The target is a bacterial RNA-binding protein.

Target sequence: MKLWLMKSEPDVFSIQDLARDRTTTWEGVRNYQARNFMRDDMKVGDLVLYYHSNADPSGVAGVARVAKLAYPDPTQFDPKSEYYDEGSPKDDPRWLMVDVEFVEAFDEVVSLDRLKSDKALDGMLVIKKGQRLSVQPVEKKHFARVLKLAGAKTKL

Starting binder sequence: QDYRRELFSLMLEYQEAVQEAFPIEDNVYKFESFKQIVENNGVEVSEEDLRREFERLLRIMDR

Backbone model:
């Protein structure tokens, strides 16, 4: 089992929106590293730290789980989408999405400031300045530490 | 503005170059590096418009 962090703006789709809907497609990924993680490494049942980006506060808001393996993201073919990619071949689509499902919403967001101040999280990608990767791997020790900081019910 | 499609394609090439050259923890996308790629490909765009489009493409790429 691999462990992940995935970023969403709460004004777009929050952990509470995921709790309401139970599952969502993870569309709009246009970074090759993020696509490759979804295509090559994710498995159904992998746990995900659900990270609220561009928020007050930004931070880990809950836990999700990979529910469906990577498949073509239709927004790449929609000229009205901001994610449109005219160069993507229809017979070998460049961009993929996964589905994720709700696991847990934390009572309080584990803020980015709190993540940065915790020495046990040194080396976690989301803390590193200049790292903008919205789908990223998380080491087991870091995942466990975030769950502890959150007082989470979810167990590894 | 006709440069957006071309800049999207060049951003994809820039991503590949960074990924091939650096481990994941060192992936940093810099405006000056992207500007050099754009200039090398002869795309006509002001520096102001290029900075704005670079930031927009980064947001799309990182979502």
């Amino acid at each position: 089992m691999k462990l992940w962090l995935m970023k969403s703006e709460p004004d777009v789709f929050s952990i509470q929106d995921l709790a309401r809907d139970r599952t969502t497609t993870w569309e709009g990924v246009r970074n090759y590293q993020a696509r490759n993680f979804m295509r090559d490494d994710m498995k159904v049942g992998d746990l995900v730290l659900y990270y609220h980006s561009n928020a007050d506060p930004s931070g880990v808001a809950g836990v999700a789980r990979v529910a469906k393996l990577a498949y073509p993201d239709p927004t790449q073919f929609d000229p009205k989408s901001e994610y449109y990619d005219e160069g993507s071949p229809k017979d070998d689509p460049r961009w993929l999405m996964v589905d994720v499902e709700f696991v847990e919403a934390f009572d309080e967001v584990v803020s980015l400031d709190r993540l940065k101040s915790d020495k046990a999280l040194d080396g976690m990608l989301v803390i590193k300045k200049g790292q903008r990767l919205s789908v990223q791997p998380v080491e087991k020790k870091h995942f466990a530490r975030v769950l502890k900081l959150a007082g989470a019910k979810t167990k590894l | 503005q006709d440069y957006r499609r071309e800049l999207f394609s060049l951003m994809l090439e820039y991503q590949e170059a960074v990924q091939e050259a650096f481990p994941i923890e060192d992936n940093v996308y810099k405006f000056e590096s992207f500007k050099q790629i754009v200039e090398n490909n002869g795309v006509e765009v002001s520096e102001e418009d290029l900075r704005r489009e670079f930031e927009r493409l980064l947001r799309i790429m990182d979502r």

All structures and outcomes here are computed from models of the binding interface, not measured.

The first candidate carries p.Leu12Gln in helix 1 of the binder, and the bottom line is much poorer predicted binding than for the starting design, which serves as the baseline. Leu12 rests against the target's Tyr32, Arg94 and Trp95, whereas the glutamine variant cannot be placed on the target with confidence. A polar amide is probably a poor replacement for a hydrocarbon beside these aromatic rings. Leucine stays.

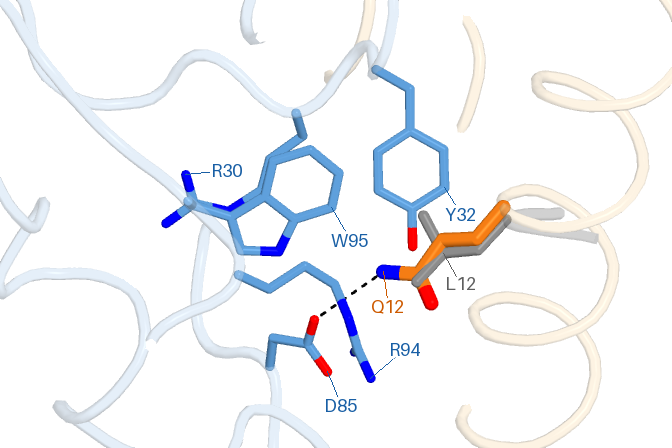
The p.Leu12Gln site, with the old side chain in gray, the new one in orange, and target residues including Tyr32, Arg94 and Trp95 in blue. The close-ups each come from a single predicted structure, whose polar contacts are dashed; only those that persist from model to model count as bonds in the text.

At the same position, p.Leu12Val appears detrimental to predicted binding. Valine preserves the hydrophobic contact with the target's Tyr32 and Trp95 but no longer reaches Arg94. It is shorter than leucine and less favorable in a helix, and either property could contribute to the loss. The baseline is unchanged.

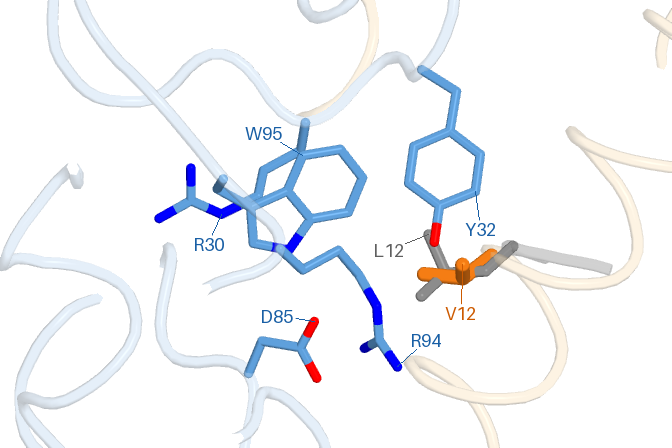
The p.Leu12Val substitution beside target residues Tyr32, Arg94 and Trp95.

The p.Leu12Tyr variant is predicted to bind far less avidly than the baseline. No reliable binding arrangement emerges, so there are no new contacts to inspect. One plausible reading is that the space leucine occupies among the target's Tyr32, Arg94 and Trp95 cannot accept a long, rigid ring with a polar tip. The substitution is dropped.

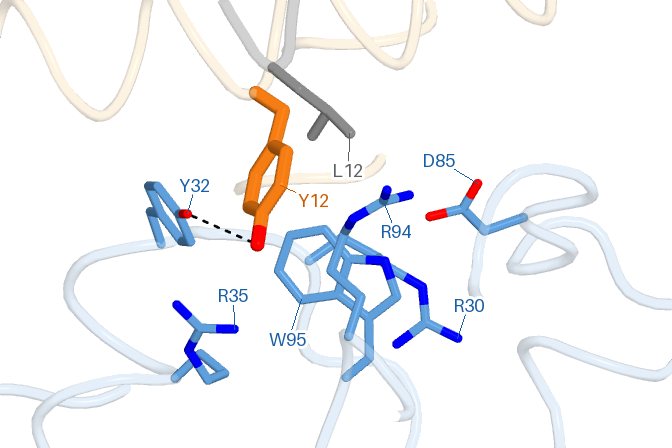
The p.Leu12Tyr substitution with target residues Tyr32, Arg35, Arg94 and Trp95.

With p.Leu12Pro/p.Gln19Ile on the binder, computed binding is sharply down from the baseline. Both positions lie in helix 1, where Leu12 meets the target's aromatic patch and Gln19 lies against target Gln33. The variant has no dependable placement. Proline lacks the backbone NH needed for helical hydrogen bonding, making it a natural suspect, but its effect cannot be separated from that of isoleucine. Neither is kept.

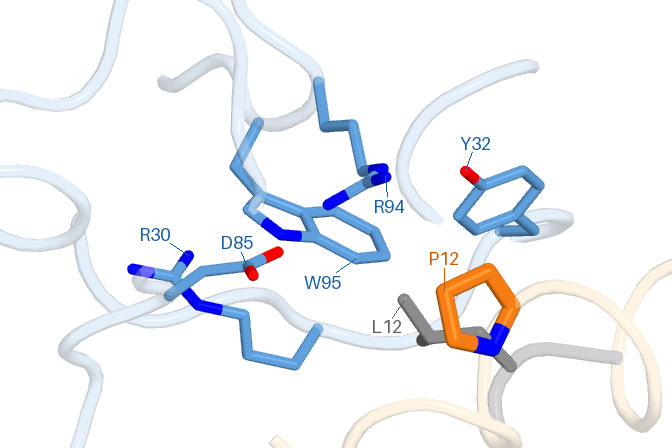
The p.Leu12Pro substitution near target residues Tyr32, Arg94 and Trp95.

The affinity of the p.Glu16Lys variant is estimated to be higher than that of the baseline. This helix 1 residue lies against target Tyr32 before and after, so the contacts alone do not explain the gain. A positive side chain may suit the electron-rich ring better than a carboxylate does, or it may improve the wider charge balance. This candidate becomes the baseline.

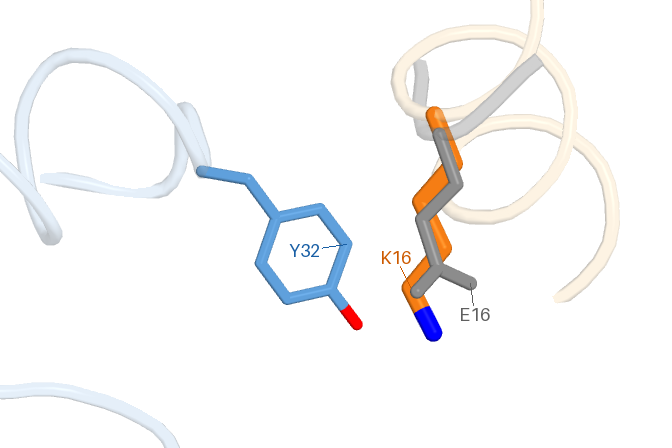
The p.Glu16Lys substitution next to target Tyr32.

Taken as a pair, p.Arg5Ile/p.Gln15His in helix 1 appears to strongly disfavor binding in the model. Binder Arg5 forms a salt bridge with target Glu86, which isoleucine only grazes. Binder Gln15 hydrogen bonds to the backbone of target Arg30 and Tyr32, while histidine retains only contact with Asn31. New backbone hydrogen bonds, from binder Met61 to target Asn31 and binder Arg63 to target Arg30, evidently do not compensate. Either substitution could be responsible, and both are discarded.

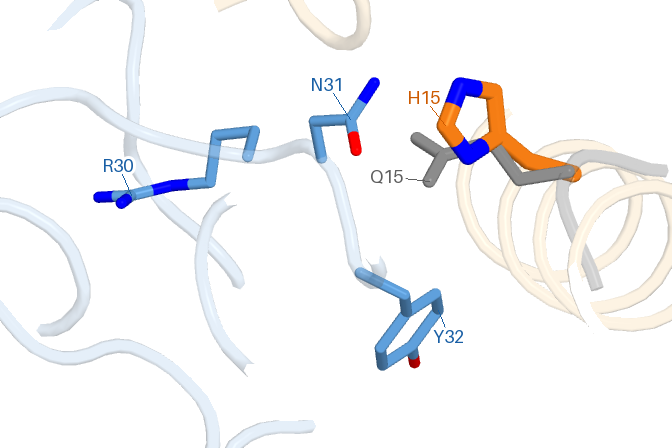
The p.Gln15His substitution with target residues Arg30, Asn31 and Tyr32.

For p.Arg5Tyr/p.Pro23Gly, the net result is improved predicted binding. Binder Tyr5 gives up the salt bridge but lies against both Tyr84 and Glu86 of the target. In the binder loop after helix 1, Pro23 has no lasting target contact, whereas the more flexible Gly23 makes a backbone hydrogen bond to target Gln33. Elsewhere, binder Phe8 gains contact with target Arg30, and binder Glu25 and Arg59 form salt bridges with target Lys128 and Glu82, respectively. The credit cannot be divided, and both substitutions enter the baseline.

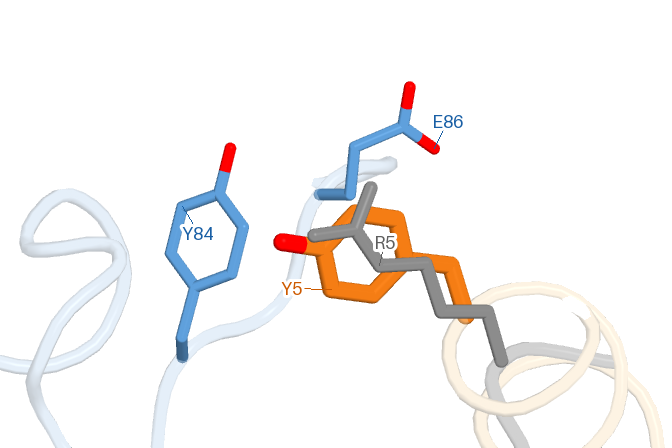
The p.Arg5Tyr substitution beside target residues Tyr84 and Glu86.

The substitution p.Tyr5Lys appears harmful to modelled binding. Lysine restores a salt bridge to target Glu86 but loses the contact with target Tyr84. This suggests that a ring spanning both residues is worth more here than a charge pair, whose benefit is partly offset by the cost of shedding water. Tyr5 is retained.

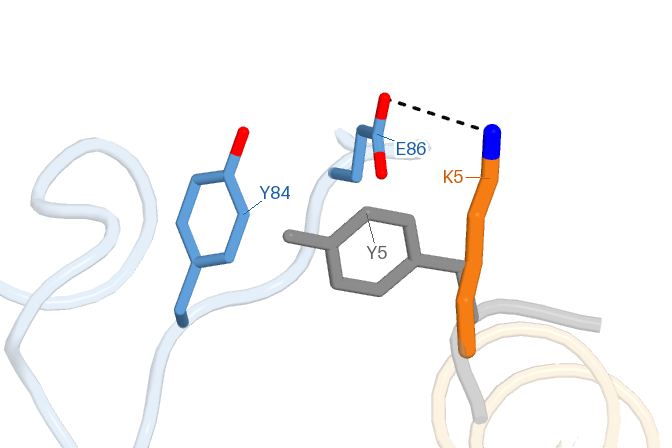
The p.Tyr5Lys substitution beside target residues Tyr84 and Glu86.

The p.Asn27Tyr/p.Ile60Glu variant is expected to bind much less avidly than the baseline. Binder Asn27, in the loop, only brushes the target's Gln33, Gly130 and Arg132, while Ile60, in binder helix 3, sits against target Arg30 and Tyr83. The variant's position on the target is too uncertain to interpret. Glutamate may place an unwelcome charge at a packing site, or tyrosine may crowd the loop. Neither is carried forward.

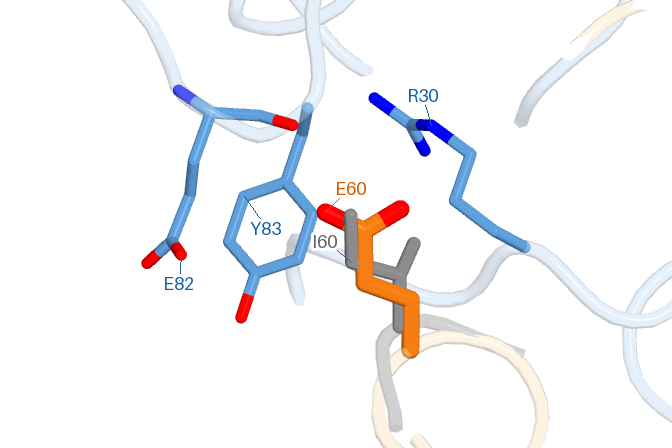
The p.Ile60Glu substitution among target residues Arg30, Glu82 and Tyr83.

Placing p.Leu12Asp on the binder sends predicted binding far below the baseline. Leucine, which in this baseline contacts the target's Arg94 and Trp95, gives way to a short, charged side chain, and no credible complex results. Although the nearby arginine might seem an attractive partner, the likely cost of burying a carboxylate and losing hydrophobic contact offers an explanation. Leu12 remains.

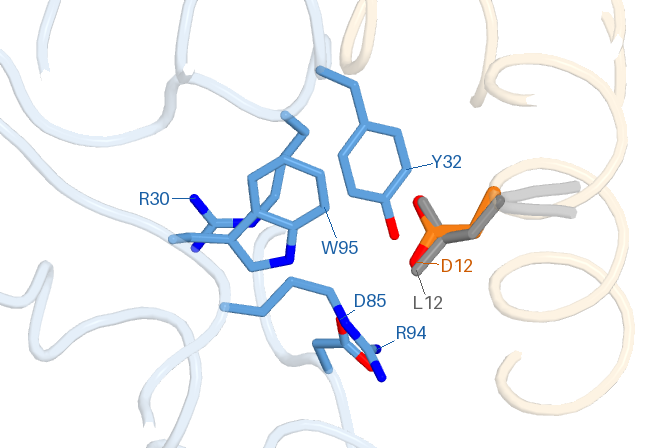
The p.Leu12Asp substitution with target residues Tyr32, Asp85, Arg94 and Trp95.

For the p.Ile60Leu variant, estimated affinity is lower than that of the baseline. Leucine still meets target Tyr83 but contacts Glu82 in place of Arg30. Other interactions also disappear: binder Phe8 leaves target Arg30, binder Arg59 loses its salt bridge to target Glu82, and binder Arg63 loses a hydrogen bond to the backbone of target Glu27. Since the two side chains are isomers, shape seems to matter as well as hydrophobicity. Isoleucine is kept.

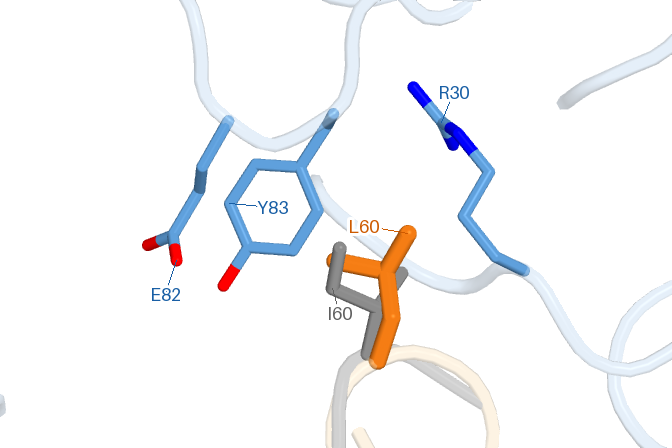
The p.Ile60Leu substitution among target residues Arg30, Glu82 and Tyr83.

Taken on its own, p.Asn27Gln appears to favor binding in the model. Where asparagine makes only glancing contact, glutamine hydrogen bonds to target Gln33, and its backbone pairs with that of target Gly130. The extra methylene probably brings the amide within reach of its partner. The gain comes despite loss of the salt bridge between binder Arg59 and target Glu82, and Gln27 joins the baseline.

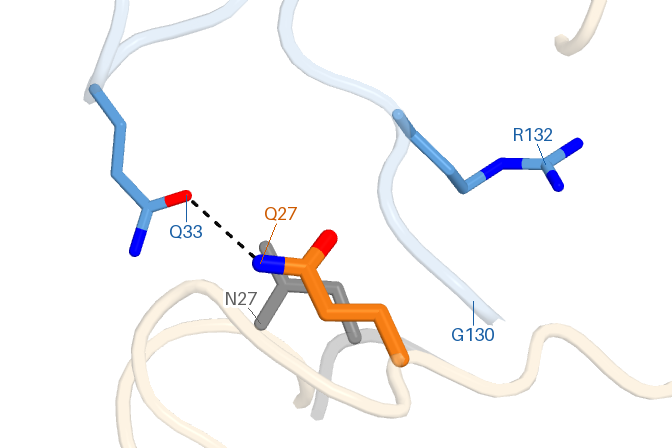
The p.Asn27Gln substitution with target residues Gln33, Gly130 and Arg132.

The verdict on p.Met61Glu is much poorer predicted binding. Methionine, in helix 3, only skims the target's Arg30, Asn31 and Arg132. Glutamate contacts target Asn31 and hydrogen bonds with Ser134, while binder Glu55 and Leu58 engage target Arg132. However, binder Gln15 loses its hydrogen bonds to the target backbone, binder Gly23 loses its bond to target Gln33, and binder Asp62 approaches the like charge of target Glu9. The binder seems to shift, gaining local contacts at the expense of more valuable ones. The baseline stands.

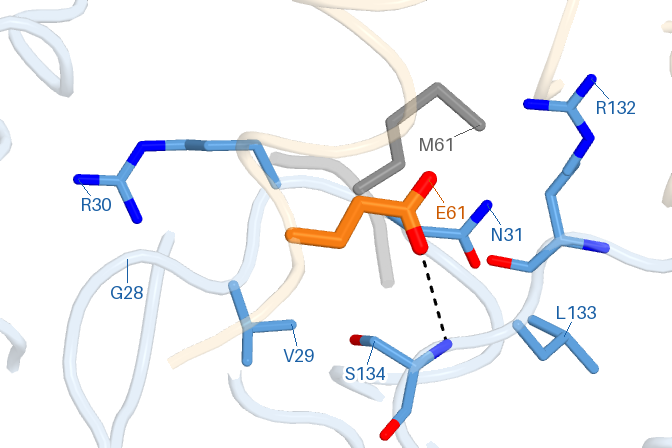
The p.Met61Glu substitution, with the old binder overlaid on the new pose, near target residues Arg30, Asn31, Arg132 and Ser134.

In helix 1, p.Gln19Asn appears inconsequential for predicted binding. The shorter amide stays against target Gln33 but loses the hydrogen bond to target Asn31, and binder Ile24 loses contact with target Leu125. These interactions seem to contribute little in this setting, a reminder that hydrogen bonds differ in value. The baseline keeps Gln19.

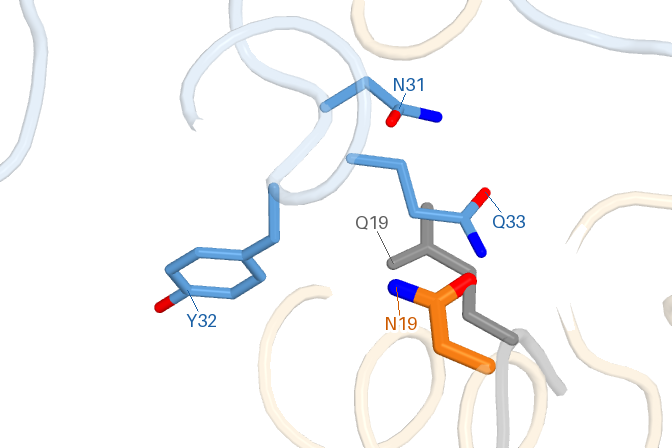
The p.Gln19Asn substitution beside target residues Asn31, Tyr32 and Gln33.

The p.Gln15Val variant is predicted to bind far less avidly than the baseline. Valine's side chain cannot reproduce glutamine's hydrogen bonds to the backbone of target Arg30 and Tyr32, and it makes no persistent contact. Binder Phe8, Ile24 and Glu25 also lose packing, although binder Gln19, Met61 and Asp62 gain hydrogen bonds. This single substitution supports the inference that Gln15 anchors helix 1 through its reach and its amide group. Valine is rejected.

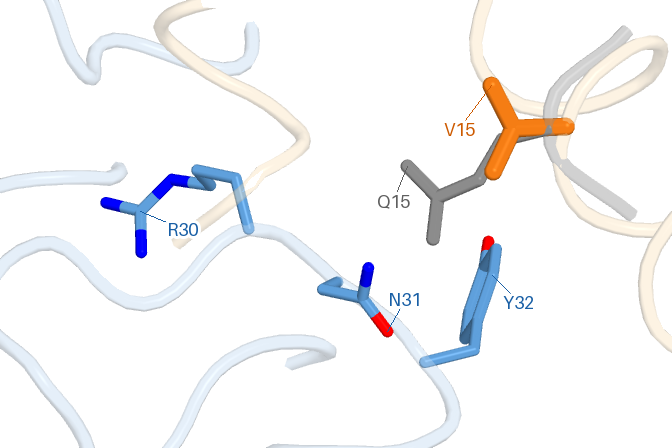
The p.Gln15Val substitution with target residues Arg30, Asn31 and Tyr32.

With p.Asp26Pro in the binder loop, computed binding is up from the baseline. Aspartate hardly engages the target's Lys129 and Gly130, whereas proline nestles along Lys128, Lys129, Gly130 and Gln131, although binder Glu25 loses its packing against Lys128. The ring offers a compact nonpolar surface and may steady the loop, which seems more useful here than a negative charge near the lysines. Pro26 is adopted.

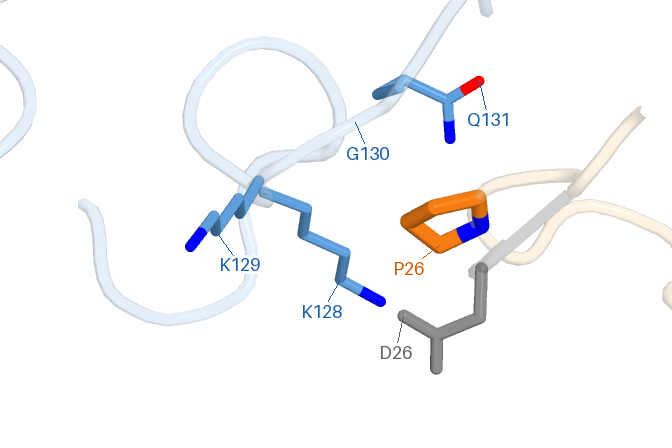
The p.Asp26Pro substitution along target residues Lys128, Lys129, Gly130 and Gln131.

The affinity of the p.Lys16Glu/p.Pro26Asp variant is estimated to be far lower than that of the baseline. Binder Glu16 still touches target Tyr32, but Asp26 holds none of proline's contacts with the target loop. Binder Leu12 also loses contact with Tyr32, while binder Gln15 and Glu25 gain packing against target Tyr32 and Leu125, respectively. The result agrees with the separate gains from Lys16 and Pro26, and both are retained.

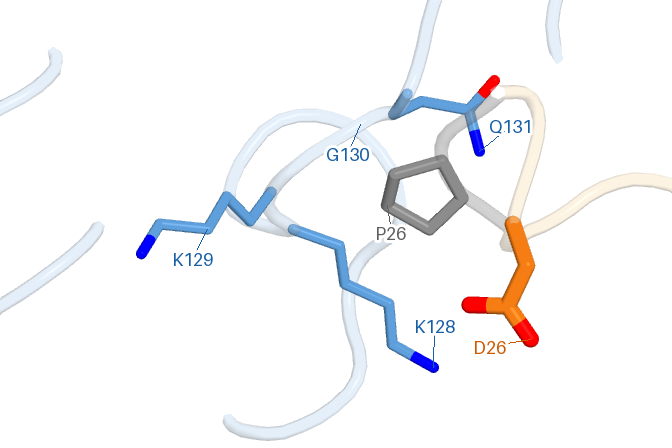
The p.Pro26Asp substitution along target residues Lys128, Lys129, Gly130 and Gln131.

By itself, p.Tyr5His appears neutral for predicted binding. Histidine lies against the target's Tyr84 and Glu86 as tyrosine does, although binder Leu12 loses contact with target Arg94. Together with the lysine result, this suggests that position 5 benefits from a flat ring without specifically needing tyrosine's hydroxyl. The baseline keeps Tyr5.

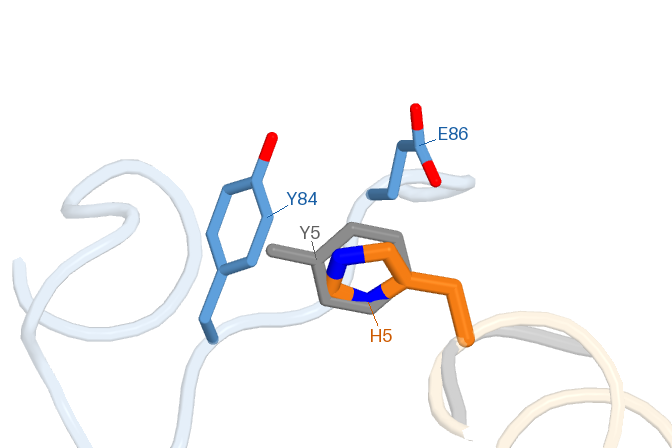
The p.Tyr5His substitution beside target residues Tyr84 and Glu86.

The best design overall carries p.Arg5Tyr/p.Glu16Lys/p.Pro23Gly/p.Asp26Pro/p.Asn27Gln. It is predicted to bind far better than the starting design, and its interface is modelled with confidence.

Final binder sequence: QDYRYELFSLMLEYQKAVQEAFGIEPQVYKFESFKQIVENNGVEVSEEDLRREFERLLRIMDR

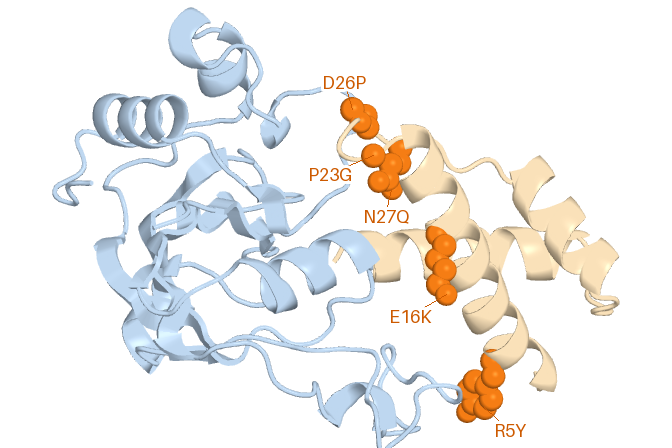
The whole final complex, with the target in pale blue, the binder in pale orange, and side chains that differ from the start as orange spheres.

Against this target, the predictions favor a binder whose first helix presents leucine at position 12 to the target's Tyr32, Arg94 and Trp95, and glutamine at 15 to the backbone of target Arg30 and Tyr32. Around these anchors, they favor tyrosine or histidine at 5, against target Tyr84 and Glu86, and lysine over glutamate at 16. Position 19 accepts either glutamine or asparagine.

In the binder loop, they favor proline at 26 against the target's Lys128 to Gln131 stretch, and glutamine at 27 reaching target Gln33. Glycine at 23 is supported only in combination with Tyr5. In helix 3, they prefer isoleucine at 60, against target Arg30 and Tyr83, and methionine over glutamate at 61. Binder Phe8, Ile24, Glu25, Tyr29, Asp62 and Arg63 complete the modelled interface, but their preferences are untested.

The predictions argue against polar, charged, bulkier or shorter side chains at position 12, against losing the amide at 15, and against trading the ring at 5 for lysine's salt bridge. They also suggest avoiding substitutions that add contacts locally while pulling binder Gln15 away from the target backbone.